The target is a copper amine oxidase-like N-terminal domain-containing protein from an Omnitrophica bacterium, and the sequence here may cover just one domain of it. The site is a face of beta strands mixing hydrophobic and polar side chains, bordered by an acidic loop and an acidic C-terminal stretch.

Target sequence: MAVGSFVTAVLTPNPVYYTYGPGETVYIEGDTIILNNDQQVPVQTYVEQTATIADSAPEVDPEQVEWMPLGVFALVDDEDPDPTQVVQLTVSKEGILAGMYQNTTTDTTVPLEGMVEPETGKAVFKPAEKDYPLVETGLYNLIEDNAQALVFYDADTVQEKTLVRLDQPEDEEGVEGQ

The starting design is a helical minibinder of 72 residues: MSIKEEGKELQKELGLDEDSKVVKYLKSGNYVSFFVLLYKVIEKTKDDEKREKFIKIYRKLLEEWIKKILNQ

Computed backbone of the complex, before any changes:
């Protein structure tokens, strides 16, 4: 089963794409988050709500769960021709996120944990056993080539980043089946 | 040595049977779920010396796979 079909048929049929900036799904203005329904939320409250999503994942035996790969992504600020931060993500039919962060220059490997909120389509993950960095994006963002995301480094520090897909189903330089 | 070959050697040392999801993901080429789940299995190894050995093998396999993705 392709990941897009898994997401739409098993997790949520409602496509919600998270975009960041003025007039987008989520806009950060100083210490206030402005949502696209004009609701305003203090950044600290928003971070707490986002963290709660990640921490809501039920305890499961990971060998008893069917994992569907979301992909391999570079975590970048803007265009970055030299991706050093690599994120691998997989998801269960229950919306449980698991993954692995790797920094390719420091040989650092850190497991990731999180959850998808099906009502909103929000996907949230963070390093296991830590509160930060806390990453939010849309589940539907993650099945595309570029996923806008927010990264919270603490309750007061947030950056907009992009998860750029690295695992292409089509080759970029040659022809499949050569 | 390929990811499939080195993964099989690690599977044997971890005592994973053919019905484990780790083995199934490796055989089916679902390398993302393979690496994520394999790490969780390695973390449960109680013998510190074996666990550190397995983590070193794990990191080499992961590095090789990521290099292939980055260089394609």
């Amino acid at each position: 089963m392709a990941v897009g079909s898994f997401v739409t048929a098993v997790l949520t049929p409602n496509p919600v794409y998270y975009t960041y900036g003025p007039g987008e799904t989520v806009y950060i203005e100083g210490d206030t988050i402005i949502l696209n329904n004009d609701q305003q939320v203090p950044v600290q409250t928003y971070v707490e709500q986002t963290a709660t999503i990640a921490d809501s994942a039920p305890e499961v035996d990971p060998e008893q769960v069917e994992w569907m790969p979301l992909g391999v992504f570079a975590l970048v600020d803007d265009e970055d021709p030299d991706p050093t931060q690599v994120v691998q993500l997989t998801v269960s039919k229950e919306g449980i996120l698991a993954g692995m962060y790797q920094n390719t220059t420091t040989d650092t490997t850190v497991p990731l944990e999180g959850m998808v909120e099906p009502e909103t389509g929000k996907a949230v993950f963070k390093p296991a056993e830590k509160d930060y960095p806390l990453v939010e994006t849309g589940l539907y963002n993650l099945i595309e080539d570029n996923a806008q995301a927010l990264v919270f480094y603490d309750a007061d520090t947030v950056q907009e980043k992009t998860l750029v897909r690295l695992d292409q189903p089509e080759d970029e330089e040659g022809v499949e089946g050569q | 040595m390929s990811i499939k070959e080195e993964g099989k050697e690690l599977q044997k040392e971890l005592g994973l049977d053919e019905d484990s999801k780790v083995v199934k993901y490796l055989k089916s080429g679902n390398y993302v779920s393979f690496f994520v789940l394999l790490y969780k299995v390695i973390e449960k190894t109680k013998d510190d010396e074996k666990r550190e050995k397995f983590i070193k093998i794990y990191r080499k396999l992961l590095e090789e796979w990521i290099k292939k993705i980055l260089n394609q």

All structures and binding effects described here come from modelling, and none is an experimental result. Each step edits the binder in the best design so far and is compared with that design.

## Step 1: R59->K and L62->F

In the binder's helix 4, R59 grazes target T109 and L62 rests on target Q102. With both edits, predicted binding is reduced, so neither is kept.

K59 forms a salt bridge and a backbone hydrogen bond with target D107, while F62 spreads over target V86, Q88 and Q102. Binder I69, however, loses target V72. That loss may offset the gains, though the contacts don't settle it.

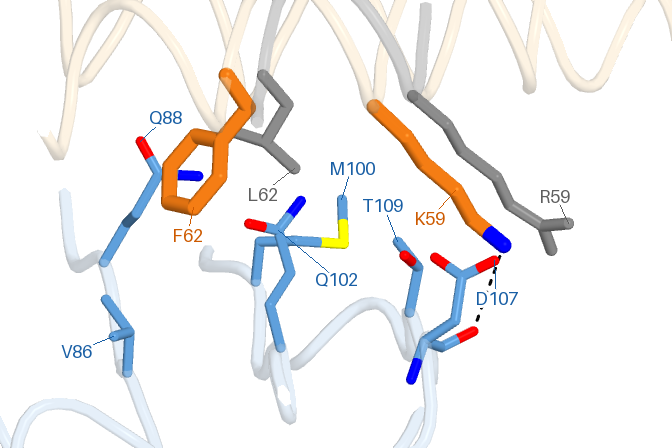
L62->F and R59->K near target Q88, Q102 and D107, with old side chains in gray, new ones in orange and target residues in blue. Dashes in these pictures mark polar contacts in a single prediction; the description keeps to bonds found in a majority of the models.

## Step 2: K44->R and L62->F

K44, in helix 3, only brushes target D61 and P62, and L62 lies against target Q102. This pair ranks worse, and the starting design stays.

R44 gains a salt bridge to target D61 and packs on target P62, and F62 reaches target Q88 as well as Q102. Both look favorable, so the contacts leave the result unexplained.

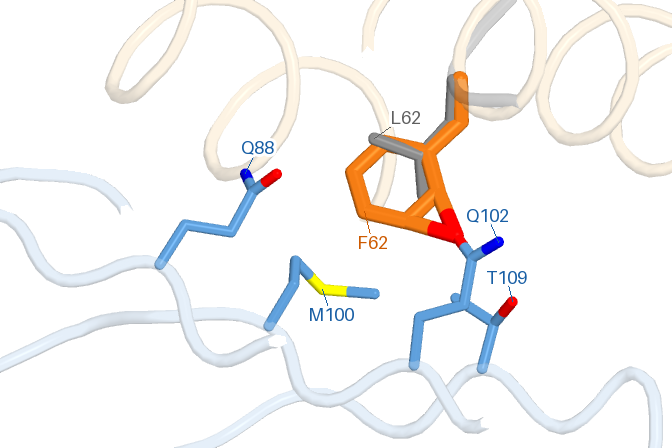
L62->F with target Q88, M100, Q102 and T109.

## Step 3: M1->R, N30->D and R59->K

M1 has no lasting target contact, N30 sits in a loop against target P69, and R59 grazes target T109. Predicted binding is improved, and all three edits are carried forward.

R1 stays clear of the target, D30 still meets target P69, and K59 settles onto target T109. Binder K21 adds a hydrogen bond to the backbone of target V65. These small shifts don't identify which edit helps.

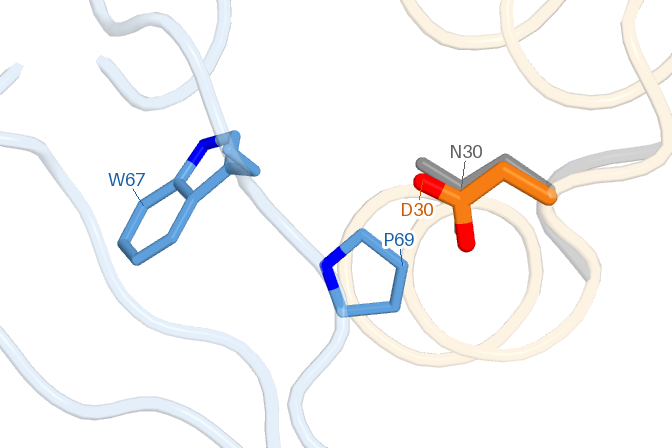
N30->D beside target W67 and P69.

## Step 4: G29->N, Y39->K and W65->Y

G29 is off the interface. Y39, in helix 3, covers target M100 and P111, and W65, in helix 4, lies on target V72. The modelled interaction gets much weaker, and the edits are dropped.

The binder adopts a different pose, with K39 paired to target E144, Y65 on target M68 and N29 still free. Changing two aromatics that rest on hydrophobic surface probably undermines the original fit.

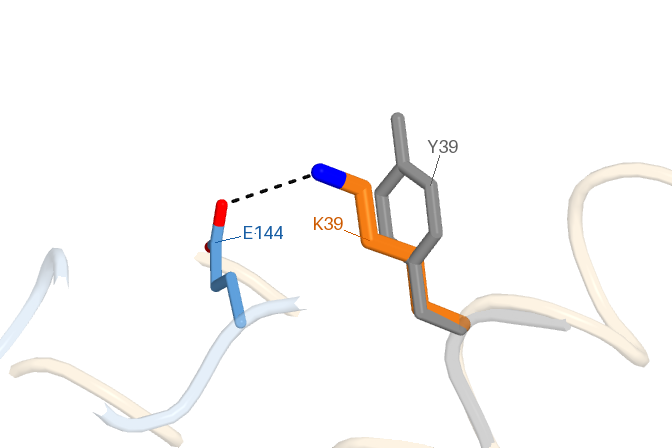
Y39->K and target E144, with the old binder laid onto the new pose.

## Step 5: K27->Y and Y58->G

K27 makes no stable contact, whereas Y58, in helix 4, packs against target M100. The pair is predicted to diminish binding sharply and is discarded.

No reliable pose emerges. Y58->G is the likelier cause, since glycine removes the ring from the target's methionine and tends to destabilize helices.

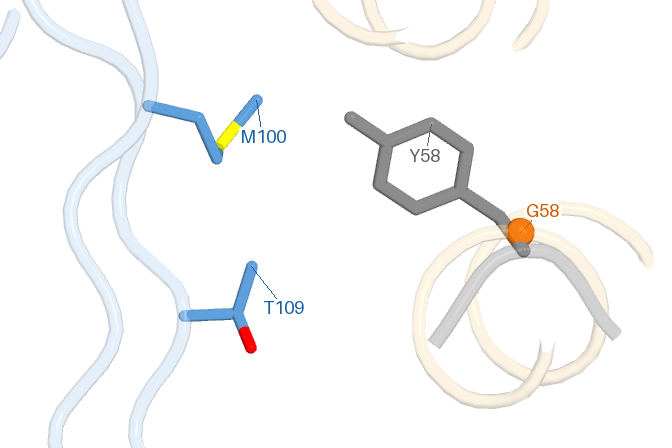
Y58->G near target M100 and T109, with the variant laid onto the earlier design's pose.

## Step 6: Y39->I and I69->L

Y39 spans target M100 and P111, and I69, late in helix 4, spans target V72 and L166. The variant ranks far worse and is set aside.

I39 keeps only target M100, and L69 only target V72. Both remain hydrophobic, which suggests that reach and shape matter here too.

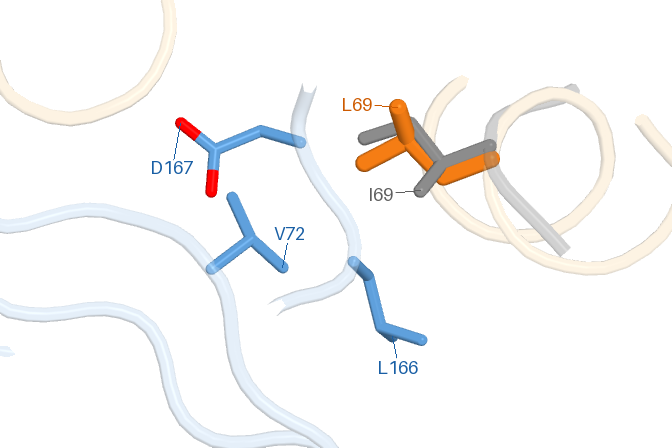
I69->L with target V72, L166 and D167.

## Step 7: R1->M and K59->R

These edits restore two starting residues. R1 has no persistent contact, and K59 rests on target T109. Predicted binding is greatly reduced, so R1 and K59 stay.

R59 also packs on target T109, M1 remains free, and binder L70 picks up target P83, none of which explains the drop. Since D30 is still present, the gain in step 3 seems to need R1, K59 or both.

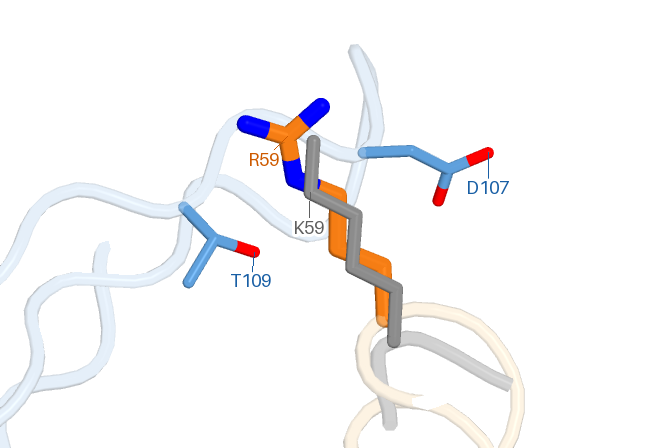
K59->R beside target D107 and T109.

## Step 8: S28->D and I69->E

S28 is away from the interface, while I69 packs against target V72 and L166. Together the edits are predicted to be strongly deleterious, and neither is retained.

The pose shifts, E69 ends up against target D167, and D28 makes no lasting contact. A carboxylate is probably a poor substitute on a hydrophobic patch with acidic neighbors.

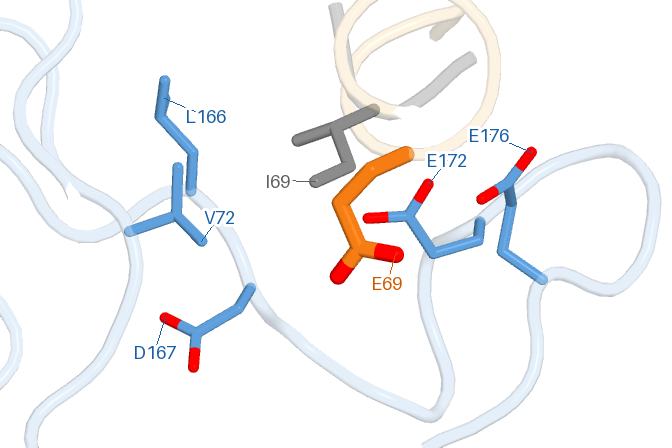
I69->E among target V72, L166, D167, E172 and E176.

## Step 9: V32->W and W65->Y

V32, early in helix 3, nestles among target P69, G71, Q88 and L89 and makes a backbone hydrogen bond with Q88. W65 lies on target V72. This combination ranks much worse and is dropped.

The model finds no convincing placement. Tryptophan is probably too large for the valine's niche, although W65->Y, shared with step 4, may contribute.

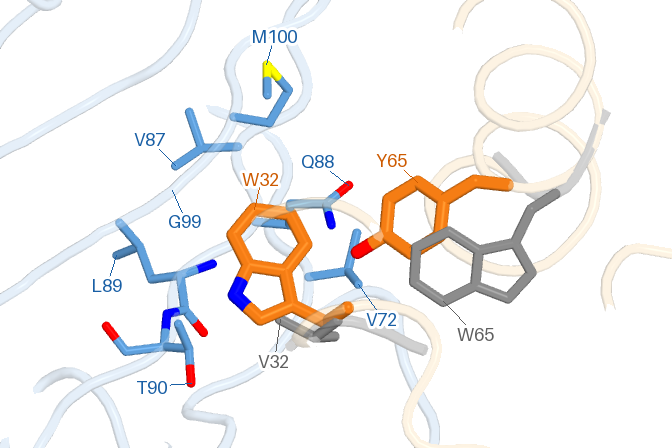
V32->W and W65->Y near target V72, Q88 and L89, with the variant laid onto the earlier design's pose.

## Step 10: K21->L and L70->N

K21, in helix 2, packs on target E63 and makes backbone hydrogen bonds with target E63 and V65. L70 only skims target P83, T104 and L166. Predicted binding is essentially unchanged, and the best design so far stands.

L21 still lies on target E63 without those hydrogen bonds, and N70 skims target L166. Both positions appear tolerant, unless the two effects cancel.

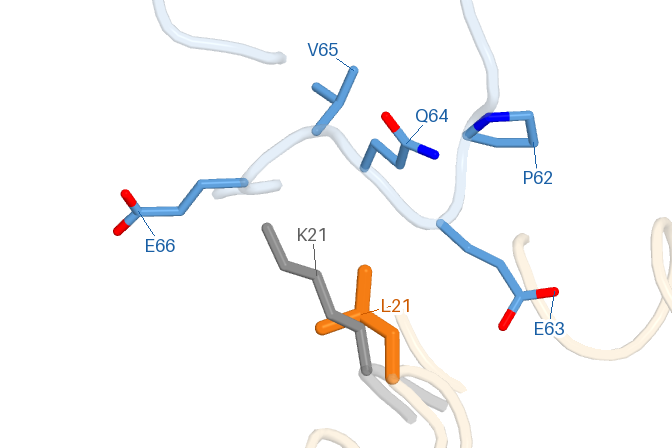
K21->L along the target loop from P62 to E66.

## Step 11: S20->L, V22->A and L62->D

S20 and V22 lightly touch target E63, and L62 packs on target Q102. The modelled interaction becomes far weaker, so the edits are left behind.

There is no dependable pose to inspect. L62->D is a plausible culprit, as it would bury a charge and aspartate suits helices poorly, but it is not tested alone.

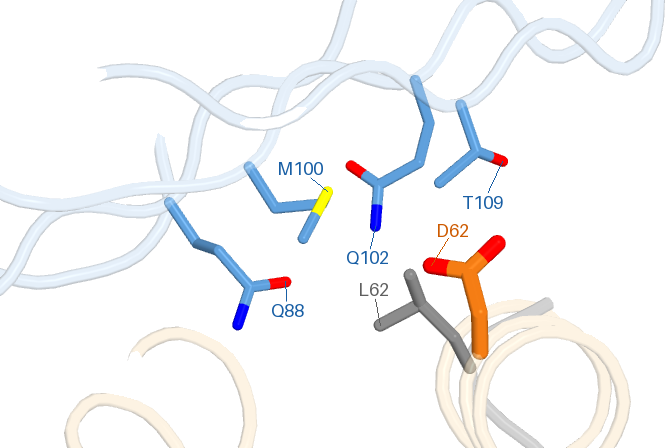
L62->D near target Q88, M100 and Q102, with the variant laid onto the earlier design's pose.

## Step 12: Y25->L, F35->L and L37->W

Y25, in helix 2, packs on target W67 and hydrogen bonds to its backbone. In helix 3, F35 grazes target Q88 and L37 meets target P62. Predicted binding falls steeply, and none of the three is kept.

The binder has no confident placement. Leucine cannot make the tyrosine's side-chain hydrogen bond, and the size changes at 35 and 37 may disturb the binder's own packing.

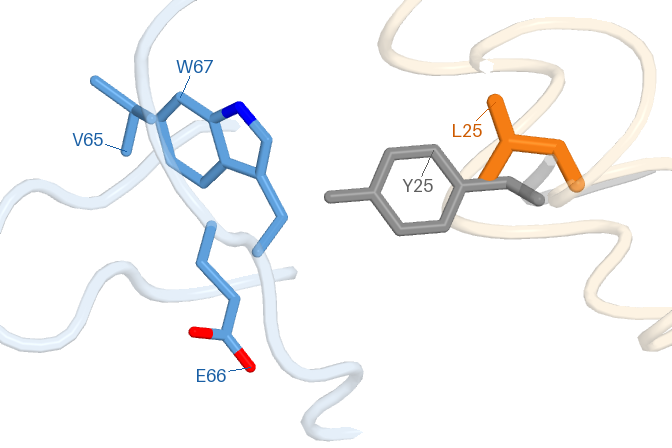
Y25->L beside target V65, E66 and W67, with the variant laid onto the earlier design's pose.

## Step 13: S33->N and K44->R

Both sit in helix 3, where S33 hydrogen bonds to target T90 and K44 now forms a salt bridge with target D61. The pair is predicted to boost binding and becomes part of the best design so far.

N33 keeps target T90, packs on target P69 and hydrogen bonds to the backbone of target W67, while binder Y25 lets go of W67. R44 preserves the salt bridge, and binder S20 gains a hydrogen bond to target E63. The amide's ability to link two strands may explain the gain, though R44 could share the credit.

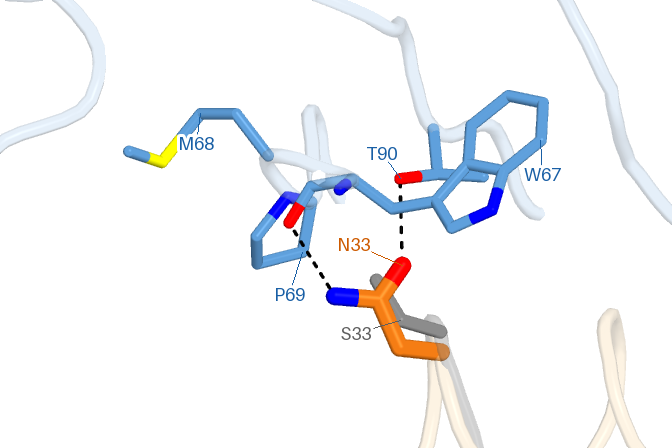
S33->N with target W67, M68, P69 and T90.

## Step 14: F35->H and Y39->R

F35 has only glancing contact with target Q88 and M100, while Y39 covers target M100 and P111. The result ranks far worse and is discarded.

No trustworthy pose is found. Arginine would put a charge on a hydrophobic patch, and histidine may weaken the packing around helix 3.

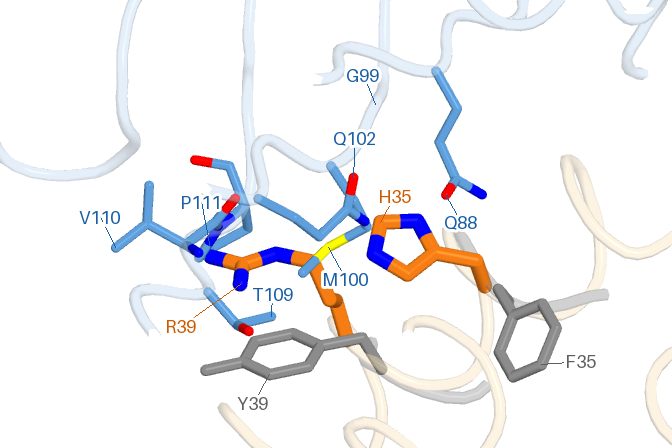
Y39->R and F35->H near target Q88, M100 and P111, with the variant laid onto the earlier design's pose.

## Step 15: D30->E and F35->H

D30 now just brushes target P69, and F35 grazes target Q88 and M100. These edits are predicted to be highly deleterious and are not carried forward.

The binder docks differently, with H35 on target M68 and E30 out of contact. Both variants containing H35 lose the pose, hinting that F35 supports the binder's shape despite touching the target so little.

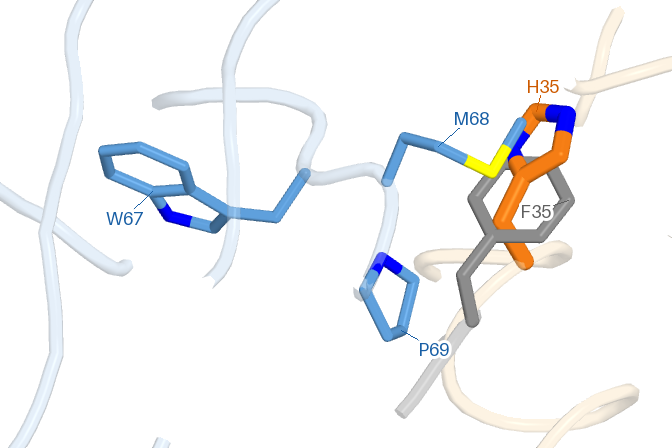
F35->H near target W67, M68 and P69, with the old binder laid onto the new pose.

## Step 16: Y39->L and R44->Y

Y39 lies over target M100 and P111, and R44 pairs with target D61. Predicted binding is much reduced, so both original residues remain.

L39 retains both neighbors, but Y44 loses the salt bridge and merely grazes target P62. The missing charge pair is the visible cost, and leucine may also cover its patch less well than a ring.

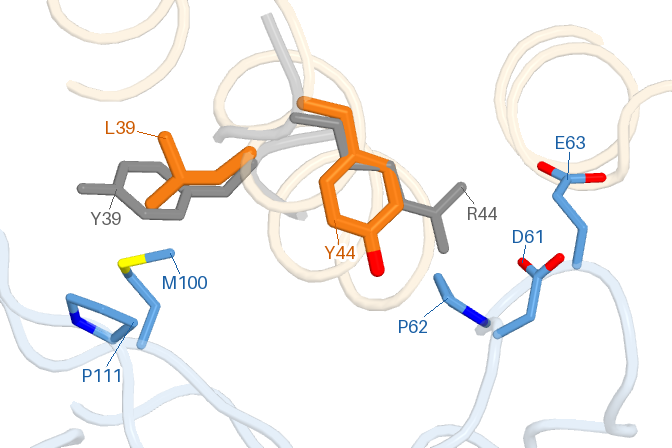
Y39->L and R44->Y with target D61, P62, M100 and P111.

## Step 17: S20->M and L62->F

S20, in the loop before helix 2, hydrogen bonds to target E63, and L62 rests on target Q102. The modelled interaction gets stronger, and both edits are kept.

M20 packs on target E63, and F62 spans target Q88, M100, Q102 and T109. Binder V22 gains a backbone hydrogen bond with target E63, and binder W65 trades packing on target V72 and Q88 for a hydrogen bond to Q88. F62 also appeared in the lower-ranked steps 1 and 2, so either its fit depends on the surrounding sequence or M20 supplies the gain.

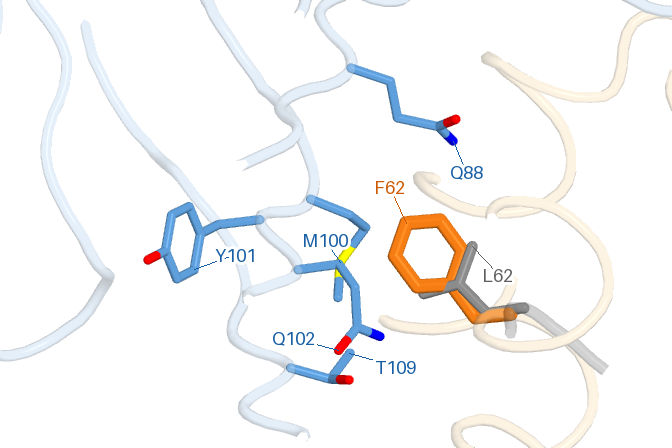
L62->F among target Q88, M100, Y101, Q102 and T109.

## Step 18: V32->P and I66->L

V32 packs on target P69, G71 and Q88, with a backbone hydrogen bond to Q88. I66, in helix 4, lies on target V86 and Q102. The variant ranks far worse and is dropped.

L66 keeps the same partners, but P32 loses target G71 and the hydrogen bond, and binder F62 and W65 lose their respective packing and hydrogen bond with target Q88. Proline lacks a backbone NH, making it the likelier cause.

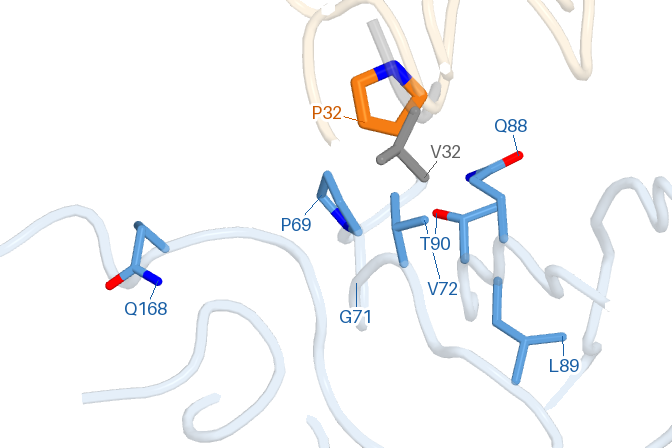
V32->P with target P69, G71, Q88 and L89.

## The resulting design

The best design overall comes from step 17 and carries M1->R, S20->M, N30->D, S33->N, K44->R, R59->K and L62->F. It ranks far better than the start, with a confidently predicted interface.

Final sequence: RSIKEEGKELQKELGLDEDMKVVKYLKSGDYVNFFVLLYKVIERTKDDEKREKFIKIYKKLFEEWIKKILNQ

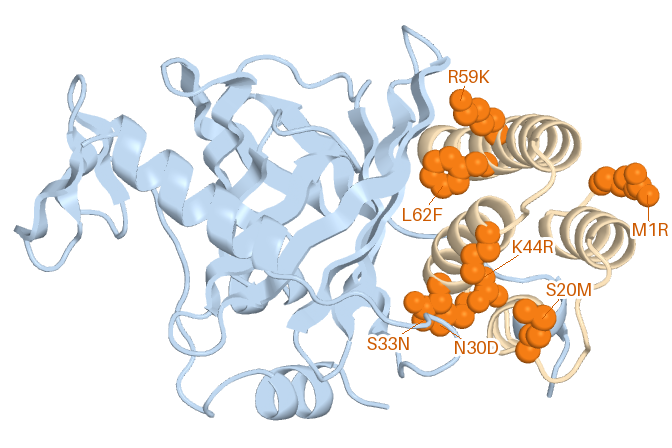
The whole final complex, with the target in pale blue, the binder in pale orange and side chains that differ from the start as orange spheres.

## What this target wants

The predictions favor helices 3 and 4 lying across the target's strands, though edits always came in groups and individual roles are inferred. Helix 3 does best with a compact valine at 32 that can hydrogen bond through its backbone to target Q88, asparagine at 33 linking target W67 and T90, and tyrosine at 39 over target M100 and P111. Binder V36, never varied, packs on target T90, A98 and G99.

On helix 4, the favored set is Y58 on target M100, K59 on target T109, W65 by target Q88, I66 on target V86, and I69 on target V72 and L166. Position 62 suits a hydrophobic side chain, with phenylalanine favored only in the later sequence alongside M20.

At the acidic edges, the best model places positive charges: binder R44 against target D61, and binder K4 against target D171 and E173. Binder positions 21 and 70 appear more forgiving.

The predictions argue against charges at binder positions 39, 62 and 69, tryptophan or proline at 32, glycine at 58, histidine at 35 and tyrosine at 44 or 65. Extra contacts alone do not ensure better predicted binding, and even conservative swaps deserve caution where the shapes already fit.